# Nanobody changes at the surface of 8-oxo-dGTP diphosphatase

Target, 8-oxo-dGTP diphosphatase from the Terrabacteria group: MKQKEIKNVVAGLLFYNGKLFAASRSEKDERYGKFEFPGGKIELNESPALALKREIKEELAMDISVKDLFMHVSHEYPLFKLEMDVFICTVDKPSFKLLVHKDGNFFCKDEILKLPFLGADLKVLAAIKKRLDF

Starting nanobody: EVQLVESGGGLVQPGGSLRLSCAASGFNFSADDMSWVRQAPGKGLEWVADIILLFNLIYYVDSVKGRFTISRDNAKKSLYLQMNSLRAEDTAVYYCARHFISPENGEEIYHRGQGTLVTVSS

Computed backbone of the complex, before any changes:
């Protein structure tokens, strides 16, 4: 029996001054599309922390410090299985550029909990609500 | 009311090309994962290609890798499948499929259209 191909990815909870970054790939003329915590694929011979730093720089032009592993998420898609490590990160300078996203900002906790998130991030959002104060 | 309307199928010789389109309405197209699924005569459903919003991940079933390309145009609310180097075994009804995960209970729901027939024959 063939097993589904596994895709190893990382995502970051990027904190600045008590706010958490989230971004959306939805078109600008939609008030709020589905949001995600930014990240991407782990490349060959790349640690998860290095992958996350690289992806955030590439997507947001933002320098981050990767801290603790917050959680791991597994999700099955029809053709592959997603394995995602989610890290708590801090940002010294909040300036960013939306190089691949259509919308994005730092939000307080109450705002984050009201944003519509992609299905793969719903487990992360639930854990944020339960486990993190900010 | 979710609607997905496939088009672009037809009769083509082996080695030929076709471009399938799927027009979407009744949901926020830019916010959902999409797939192409096919059903060959007398066979079950086979997922052909996934395009996943999370990190723009794209995957293909091995039999079409390198020959088929999935893409989407969010402004036109359309999904596409470019099919090159077609083979007889690609003969099937092709369906556009929407992946919806309910934010309230995490339930995965799939919607698909009526399909468009692709016949690859000499």
């Amino acid at each position: 029996m063939k097993q589904k191909e596994i895709k190893n990815v990382v995502a970051g909870l990027l904190f600045y001054n008590g706010k958490l970054f989230a971004a959306s790939r939805s078109e600008k003329d939609e008030r709020y599309g589905k949001f995600e915590f930014p990240g991407g694929k782990i490349e060959l011979n790349e640690s998860p922390a290095l992958a996350l730093k690289r992806e955030i720089k590439e997507e947001l032009a933002m320098d981050i410090s990767v801290k603790d592993l917050f959680m791991h998420v597994s999700h099955e898609y029809p053709l592959f299985k997603l394995e995602m490590d989610v890290f708590i990160c801090t940002v010294d300078k909040p300036s960013f550029k939306l190089l691949v996203h259509k919308d994005g900002n730092f939000f307080c906790k109450d705002e984050i909990l009201k944003l519509p998130f992609l299905g793969a991030d719903l487990k992360v959002l639930a854990a944020i609500k339960k486990r993190l104060d900010f | 009311e979710v609607q997905l309307v496939e088009s672009g199928g037809g009769l083509v010789q082996p080695g030929g090309s076709l471009r399938l389109s799927c027009a979407a309405s009744g949901f926020n197209f830019s916010a959902d994962d999409m797939s192409w699924v096919r059903q060959a005569p007398g066979k079950g459903l086979e997922w052909v290609a996934d395009i996943i919003l999370l990190f723009n991940l794209i995957y293909y079933v091995d039999s079409v890798k390198g020959r088929f390309t999935i893409s989407r145009d969010n402004a036109k609310k359309s999904l596409y499948l470019q099919m090159n180097s077609l083979r007889a075994e690609d003969t099937a009804v092709y369906y556009c499929a929407r992946h919806f995960i309910s934010p309230e209970n995490g339930e995965e729901i799939y919607h698909r259209g009526q399909g468009t027939l692709v016949t690859v024959s000499s």

The site combines nonpolar target residues such as V9, L79, F80, L82 and L118 with a glycine pair, G39 and G40, and charged residues including K7, K34 and K41. The nanobody meets it mainly through CDR2, with help from CDR1, CDR3 and the framework. Numbering is sequential along each chain.

All structures and binding effects here are computed, and none has been checked by experiment. Each mutant is built on and compared with the reference, the best design so far, initially the starting nanobody.

## N to I at position 28, D to E at position 33

This mutant ranks far worse and has no reliable bound pose. In the reference's CDR1, N28 only grazes target G33, and D33 only grazes target Y77. One change removes a polar amide and the other lengthens an acid, but such faint contacts do not explain the loss.

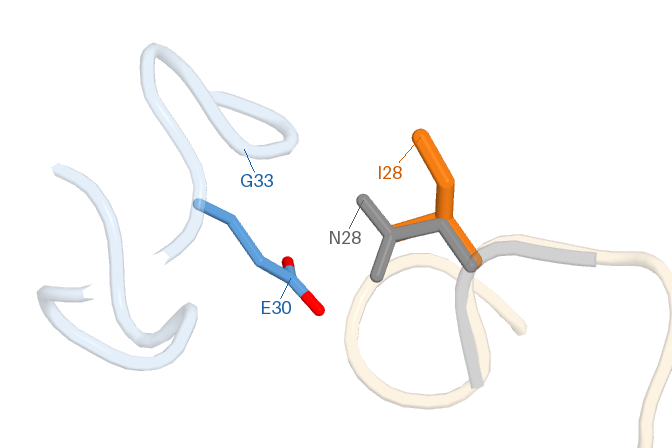
N to I at position 28, overlaid on the reference pose near target E30 and G33, with the old side chain gray, the new one orange and target residues blue. Each close-up shows one of several predicted models, with close polar atoms joined by dashes; a bond that most other predictions lack is treated as absent in the text.

## I to A at position 52, F to R at position 55, Y to T at position 59

Predicted affinity falls sharply, and the nanobody's placement becomes uncertain. In the reference, I52 and Y59 both touch target F80, while F55 lies against target V9, P38, G39, G40 and M84. Shrinking two CDR2 side chains and charging a third probably removes much of this packing.

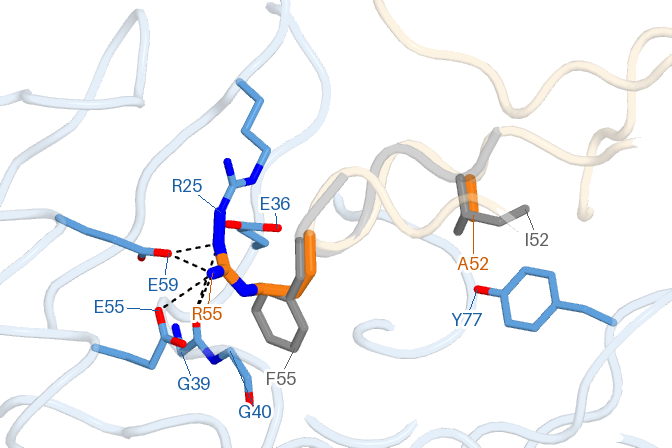
F to R at position 55 and I to A at position 52, with target E36, G39, G40 and Y77.

## D to S at position 33, F to Y at position 55

The result is a large predicted loss, without a dependable pose. Tyrosine keeps the ring of binder F55 but adds a hydroxyl, which may lack room near the target's glycine pair. Removing the acid at binder position 33 could also contribute.

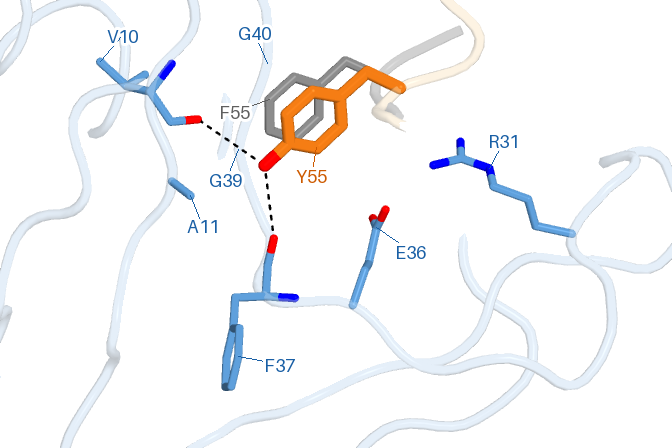
F to Y at position 55, among target V10, A11, E36, F37, G39 and G40.

## N to Y at position 28, D to L at position 50, L to E at position 57

The mutant ranks lower. Binder Y28 gains packing against target Y32, and E57 forms a salt bridge with target K41 but gives up the leucine's contact with target F80. Binder L50 touches target Y77, whereas D50 met target P78 and L79 and hydrogen-bonded to the latter's backbone. Binder H99 also loses target P78. The new contacts apparently do not repay what is lost around this target loop.

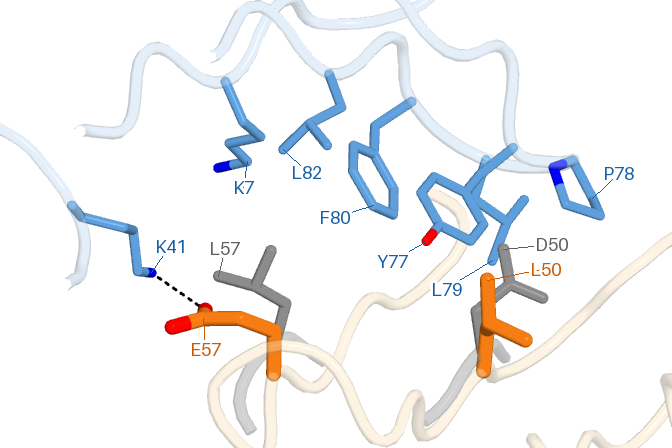
D to L at position 50 and L to E at position 57, with target K41, Y77, P78, L79 and F80.

## L to K at position 53, Y to L at position 59

These changes are predicted to weaken binding greatly, and no convincing complex emerges. Lysine puts a charge where binder L53 rests on target L118. Leucine removes the Y59 ring that spans target E5, K7, L79 and F80. Either could be responsible.

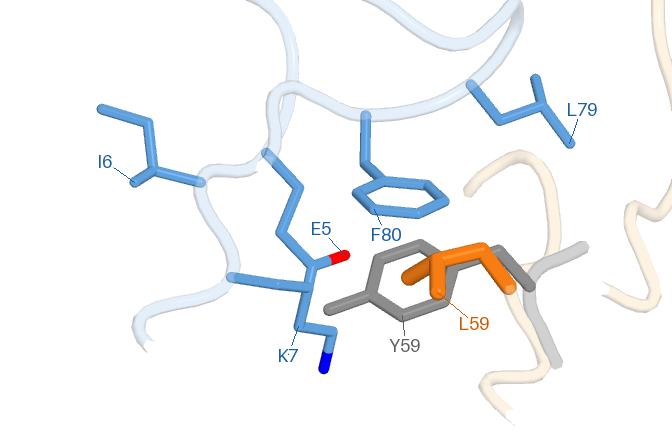
Y to L at position 59, beside target E5, K7, L79 and F80.

## L to F at positions 53 and 54

The double mutant ranks far lower, with its pose unresolved. Both reference leucines touch target L118, and L54 also reaches target E36 and L82. Phenylalanine is still hydrophobic, so the likely problem is the size or shape of one or both rings.

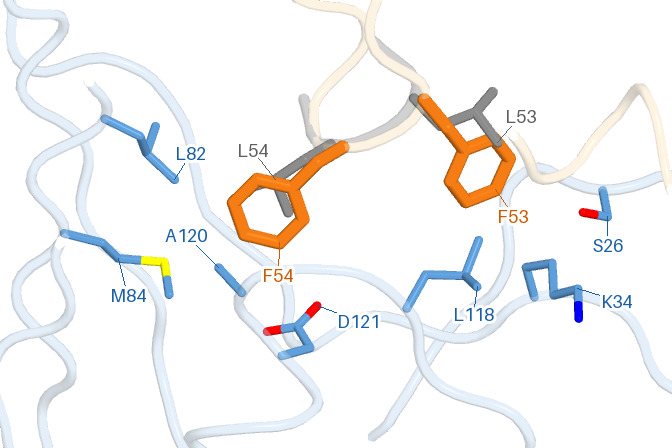
L to F at positions 53 and 54, near target K34, L82, L118 and D121.

## S to R at position 30, D to L at position 50

A steep predicted loss follows, leaving no trustworthy contacts to inspect. Arginine may be too large where binder S30 sits against target S26. Leucine cannot make the side-chain hydrogen bond from binder D50 to the target L79 backbone, though its share of the loss is unknown.

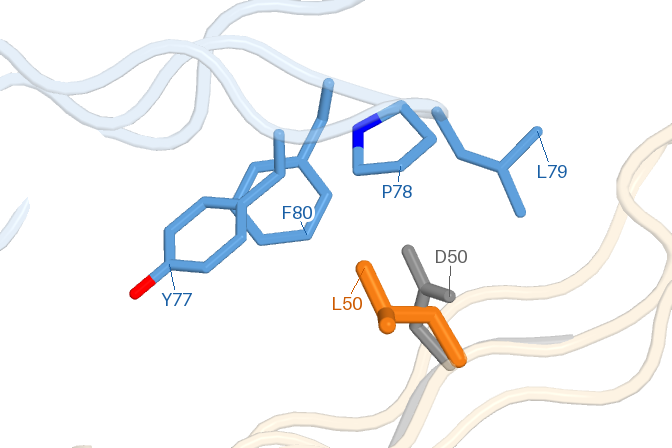
D to L at position 50, facing target Y77, P78, L79 and F80.

## N to Y at position 56, Y to S at position 59, P to Y at position 103

This mutant ranks better and becomes the reference, carrying all three changes forward. Binder Y56 lies against target R25, which N56 hardly reached; an aromatic face suits arginine's flat, charged group. Binder S59 keeps contact with target L79 and trades the ring's wider packing for a hydrogen bond to target K7. In CDR3, Y103 reaches target L122, where proline had no steady partner.

Hydrogen bonds also appear between the binder I58 backbone and target K7, and between binder N28 and the target Y32 backbone. The smaller serine may let K7 approach CDR2, but no single change can take the credit.

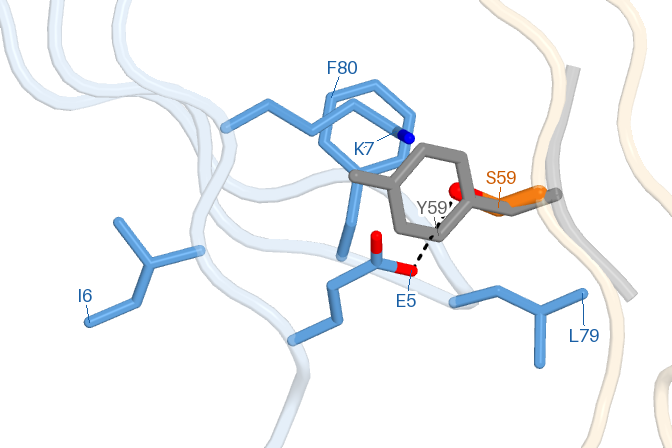
Y to S at position 59, with target E5, K7, L79 and F80.

## S to E at position 30, F to H at position 55

Predicted affinity falls. Binder E30 still touches target S26 but brings a negative charge close to target E27. Binder H55 retains most of the phenylalanine's contacts and adds hydrogen bonds with target E36 and G39, yet loses target M84. Binder L54 also loses target L82. Charge repulsion and poorer nonpolar packing plausibly outweigh the added bonds.

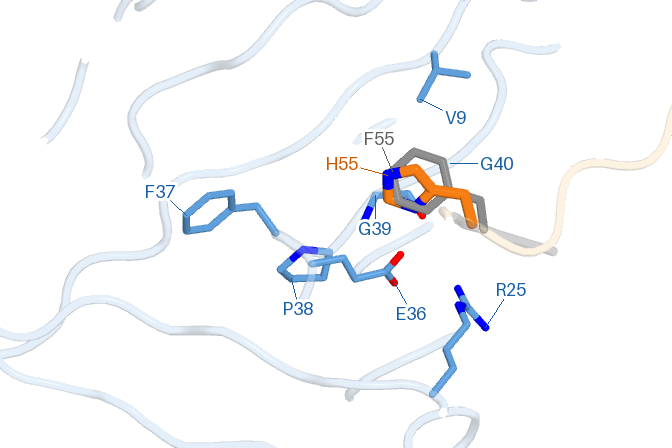
F to H at position 55, against target V9, E36, P38, G39 and G40.

## A to Q at position 31, L to N at position 54

The pair ranks far worse and cannot be placed reliably on the target. Asparagine puts a polar amide where binder L54 meets target L82 and L118, probably a poor match for those leucines. Glutamine also adds bulk where binder A31 touches target K34.

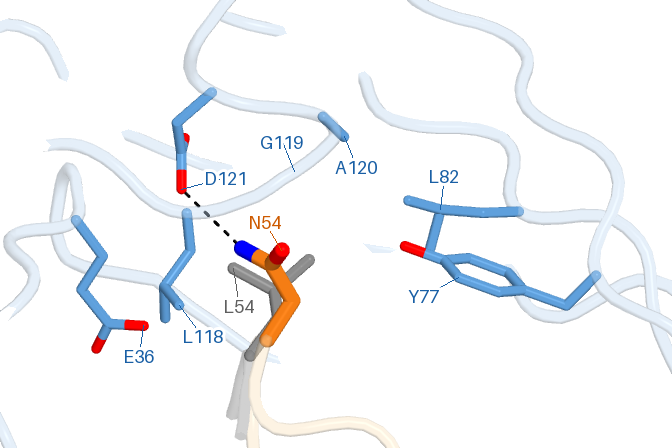
L to N at position 54, near target Y77, L82, L118 and D121.

## Y to R at position 56, I to A at position 58, Y to F at position 103

Together these give a predicted loss. Binder R56 only brushes target R25, replacing ring packing with a like charge. Binder A58 keeps the backbone hydrogen bond to target K7, while F103 exchanges target L122 for H75, G119, A120 and K123. That broader CDR3 contact seems insufficient to offset weaker packing at target R25 and the loss of binder N28's bond to target Y32.

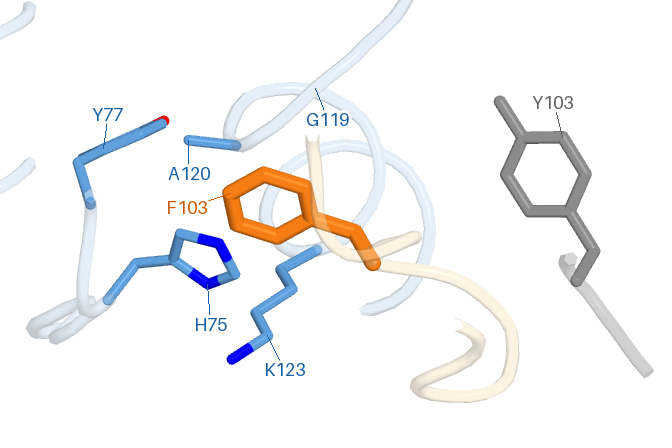
Y to F at position 103, with the old binder overlaid on the new pose near target H75, G119, A120 and K123.

## D to V at position 50, I to V at position 52

Predicted affinity rises, and both valines enter the reference. Binder V50 gives up target P78 and the hydrogen bond to the L79 backbone, instead nestling against target L79 and F80. Binder V52 keeps the isoleucine's contacts with target Y77 and F80.

Nearby, binder S59 now bonds to the target L79 backbone and touches F80, and binder L53 gains target K34. Compact nonpolar side chains may fit this hydrophobic patch more closely, with serine taking over the aspartate's polar role.

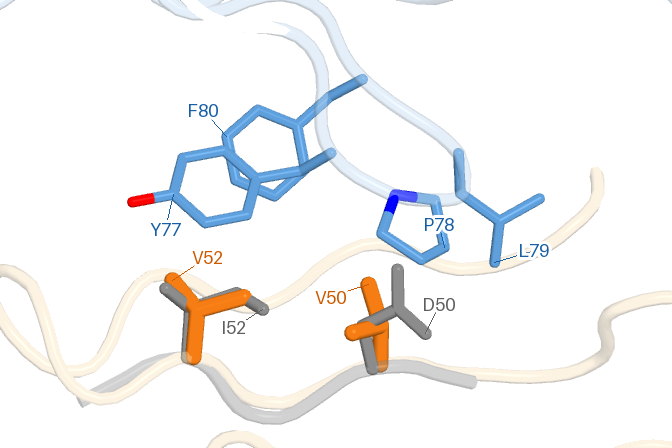
D to V at position 50 and I to V at position 52, beside target Y77, P78, L79 and F80.

## L to N at position 54, Y to S at position 56

The mutant ranks far lower. Binder N54 hydrogen-bonds to target Y77 and D121 and keeps L118, but loses L82. Binder S56 replaces packing against target R25 with a hydrogen bond. Binder L53 and F55 also lose target K34 and P38, respectively. Polar bonds appear to be a poor substitute for packing here, consistent with the earlier N54 mutant.

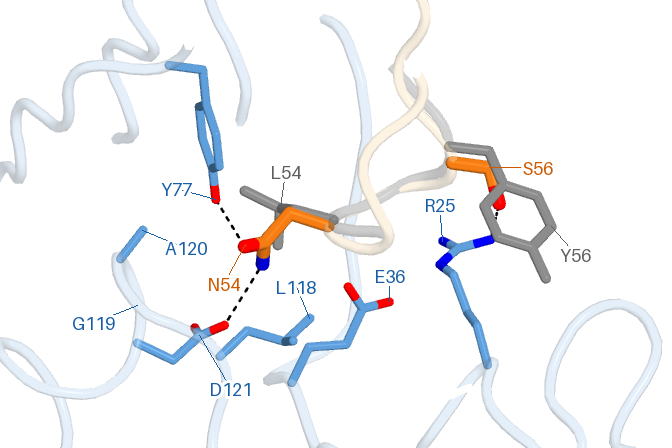
L to N at position 54 and Y to S at position 56, with target R25, Y77, L118 and D121.

## S to Y at position 59, Y to P at position 103

Restoring these starting residues is predicted to weaken binding greatly. Binder Y59 still contacts target E5, L79 and F80 but lacks serine's bond to the L79 backbone, and binder L57 and I58 both lose target K7. Binder P103 rests on target P116, which Y103 only skims in the current reference. The contacts point toward position 59, although the two reversions are not separated.

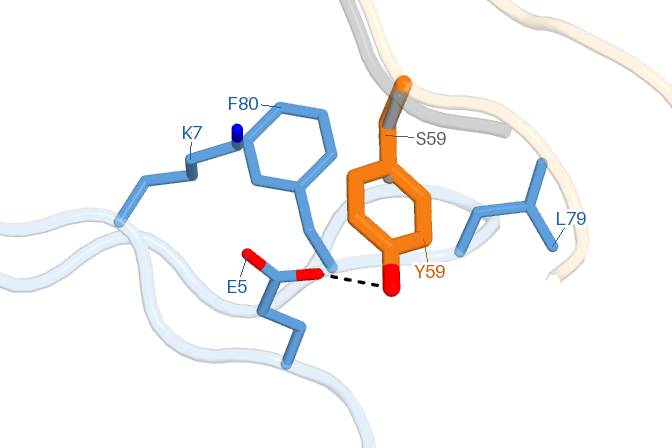
S to Y at position 59, among target E5, K7, L79 and F80.

## L to V at position 53, F to I at position 55

Predicted affinity drops steeply, and the model settles on no clear pose. In the reference, L53 reaches target K34 and L118, while F55 covers target V9, E36 and P38 through G40. Both replacements are nonpolar but branch close to the backbone, and may lack the reach or flat face those contacts need.

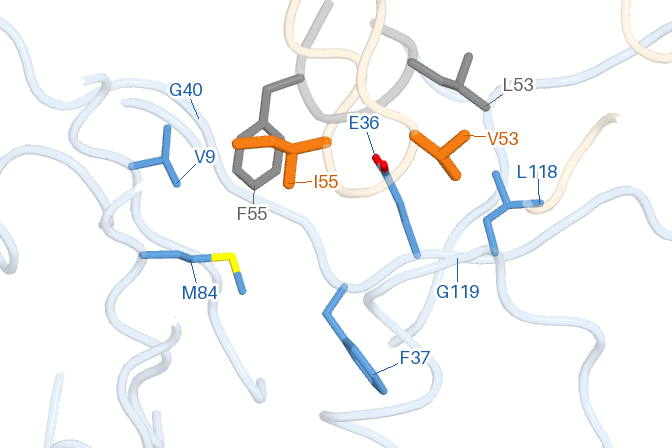
F to I at position 55 and L to V at position 53, with target V9, E36, G40 and L118.

## V to A at position 50, F to G at position 55, Y to W at position 103

This combination ranks far worse, with no credible bound arrangement. Glycine removes the binder's ring from the target glycine pair, and alanine trims the side chain facing target L79 and F80. Lost packing is a likely cause; the effect of the larger CDR3 tryptophan is unknown.

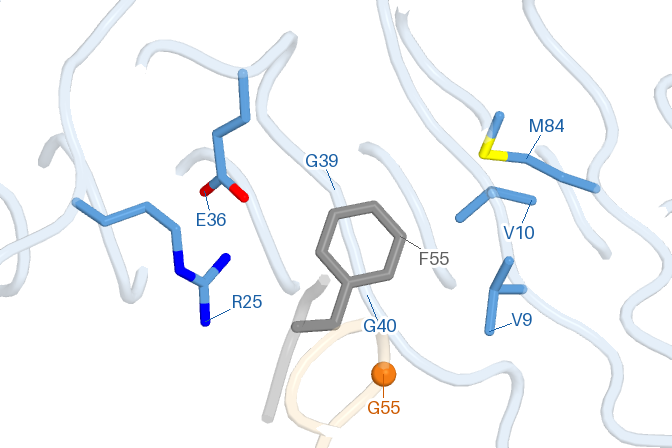
F to G at position 55, near target V9, E36, G39, G40 and M84.

## The resulting design

The best design carries D to V at position 50, I to V at position 52, N to Y at position 56, Y to S at position 59 and P to Y at position 103. It ranks far better than the start, with a confidently predicted interface.

Final nanobody: EVQLVESGGGLVQPGGSLRLSCAASGFNFSADDMSWVRQAPGKGLEWVAVIVLLFYLISYVDSVKGRFTISRDNAKKSLYLQMNSLRAEDTAVYYCARHFISYENGEEIYHRGQGTLVTVSS

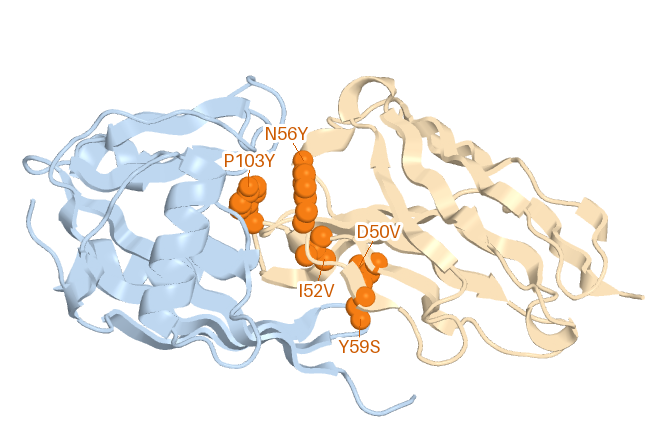
The final complex, with the target pale blue, the binder pale orange and side chains that differ from the start as orange spheres.

## What this target wants from a binder

The predictions favor an interface carried by a largely hydrophobic CDR2, although every mutant combines changes, so preferences at single positions are inferences. Binder F55 supplies a flat ring over target P38 through G40, and every mutant replacing it ranks lower. Binder L53 and L54 cover target L118, with L54 also reaching L82. Compact valines at binder positions 50 and 52 suit target Y77, L79 and F80.

Around this core, the models favor an aromatic residue at binder position 56 against target R25, leucine at 57 against target F80, and serine at 59, which bonds to target E5 and the L79 backbone and appears to leave room for K7. Binder W47 and H99 support the interface at target P78, while N28 and S30 bond to the target backbone. The case for binder Y103 is weaker, since its final contacts are faint.

The predictions argue against polar, charged or reshaped side chains at binder positions 53 to 55, leucine at 50, and like charges beside target R25 or E27. Extra hydrogen bonds or salt bridges do not appear to help when they cost the core its packing.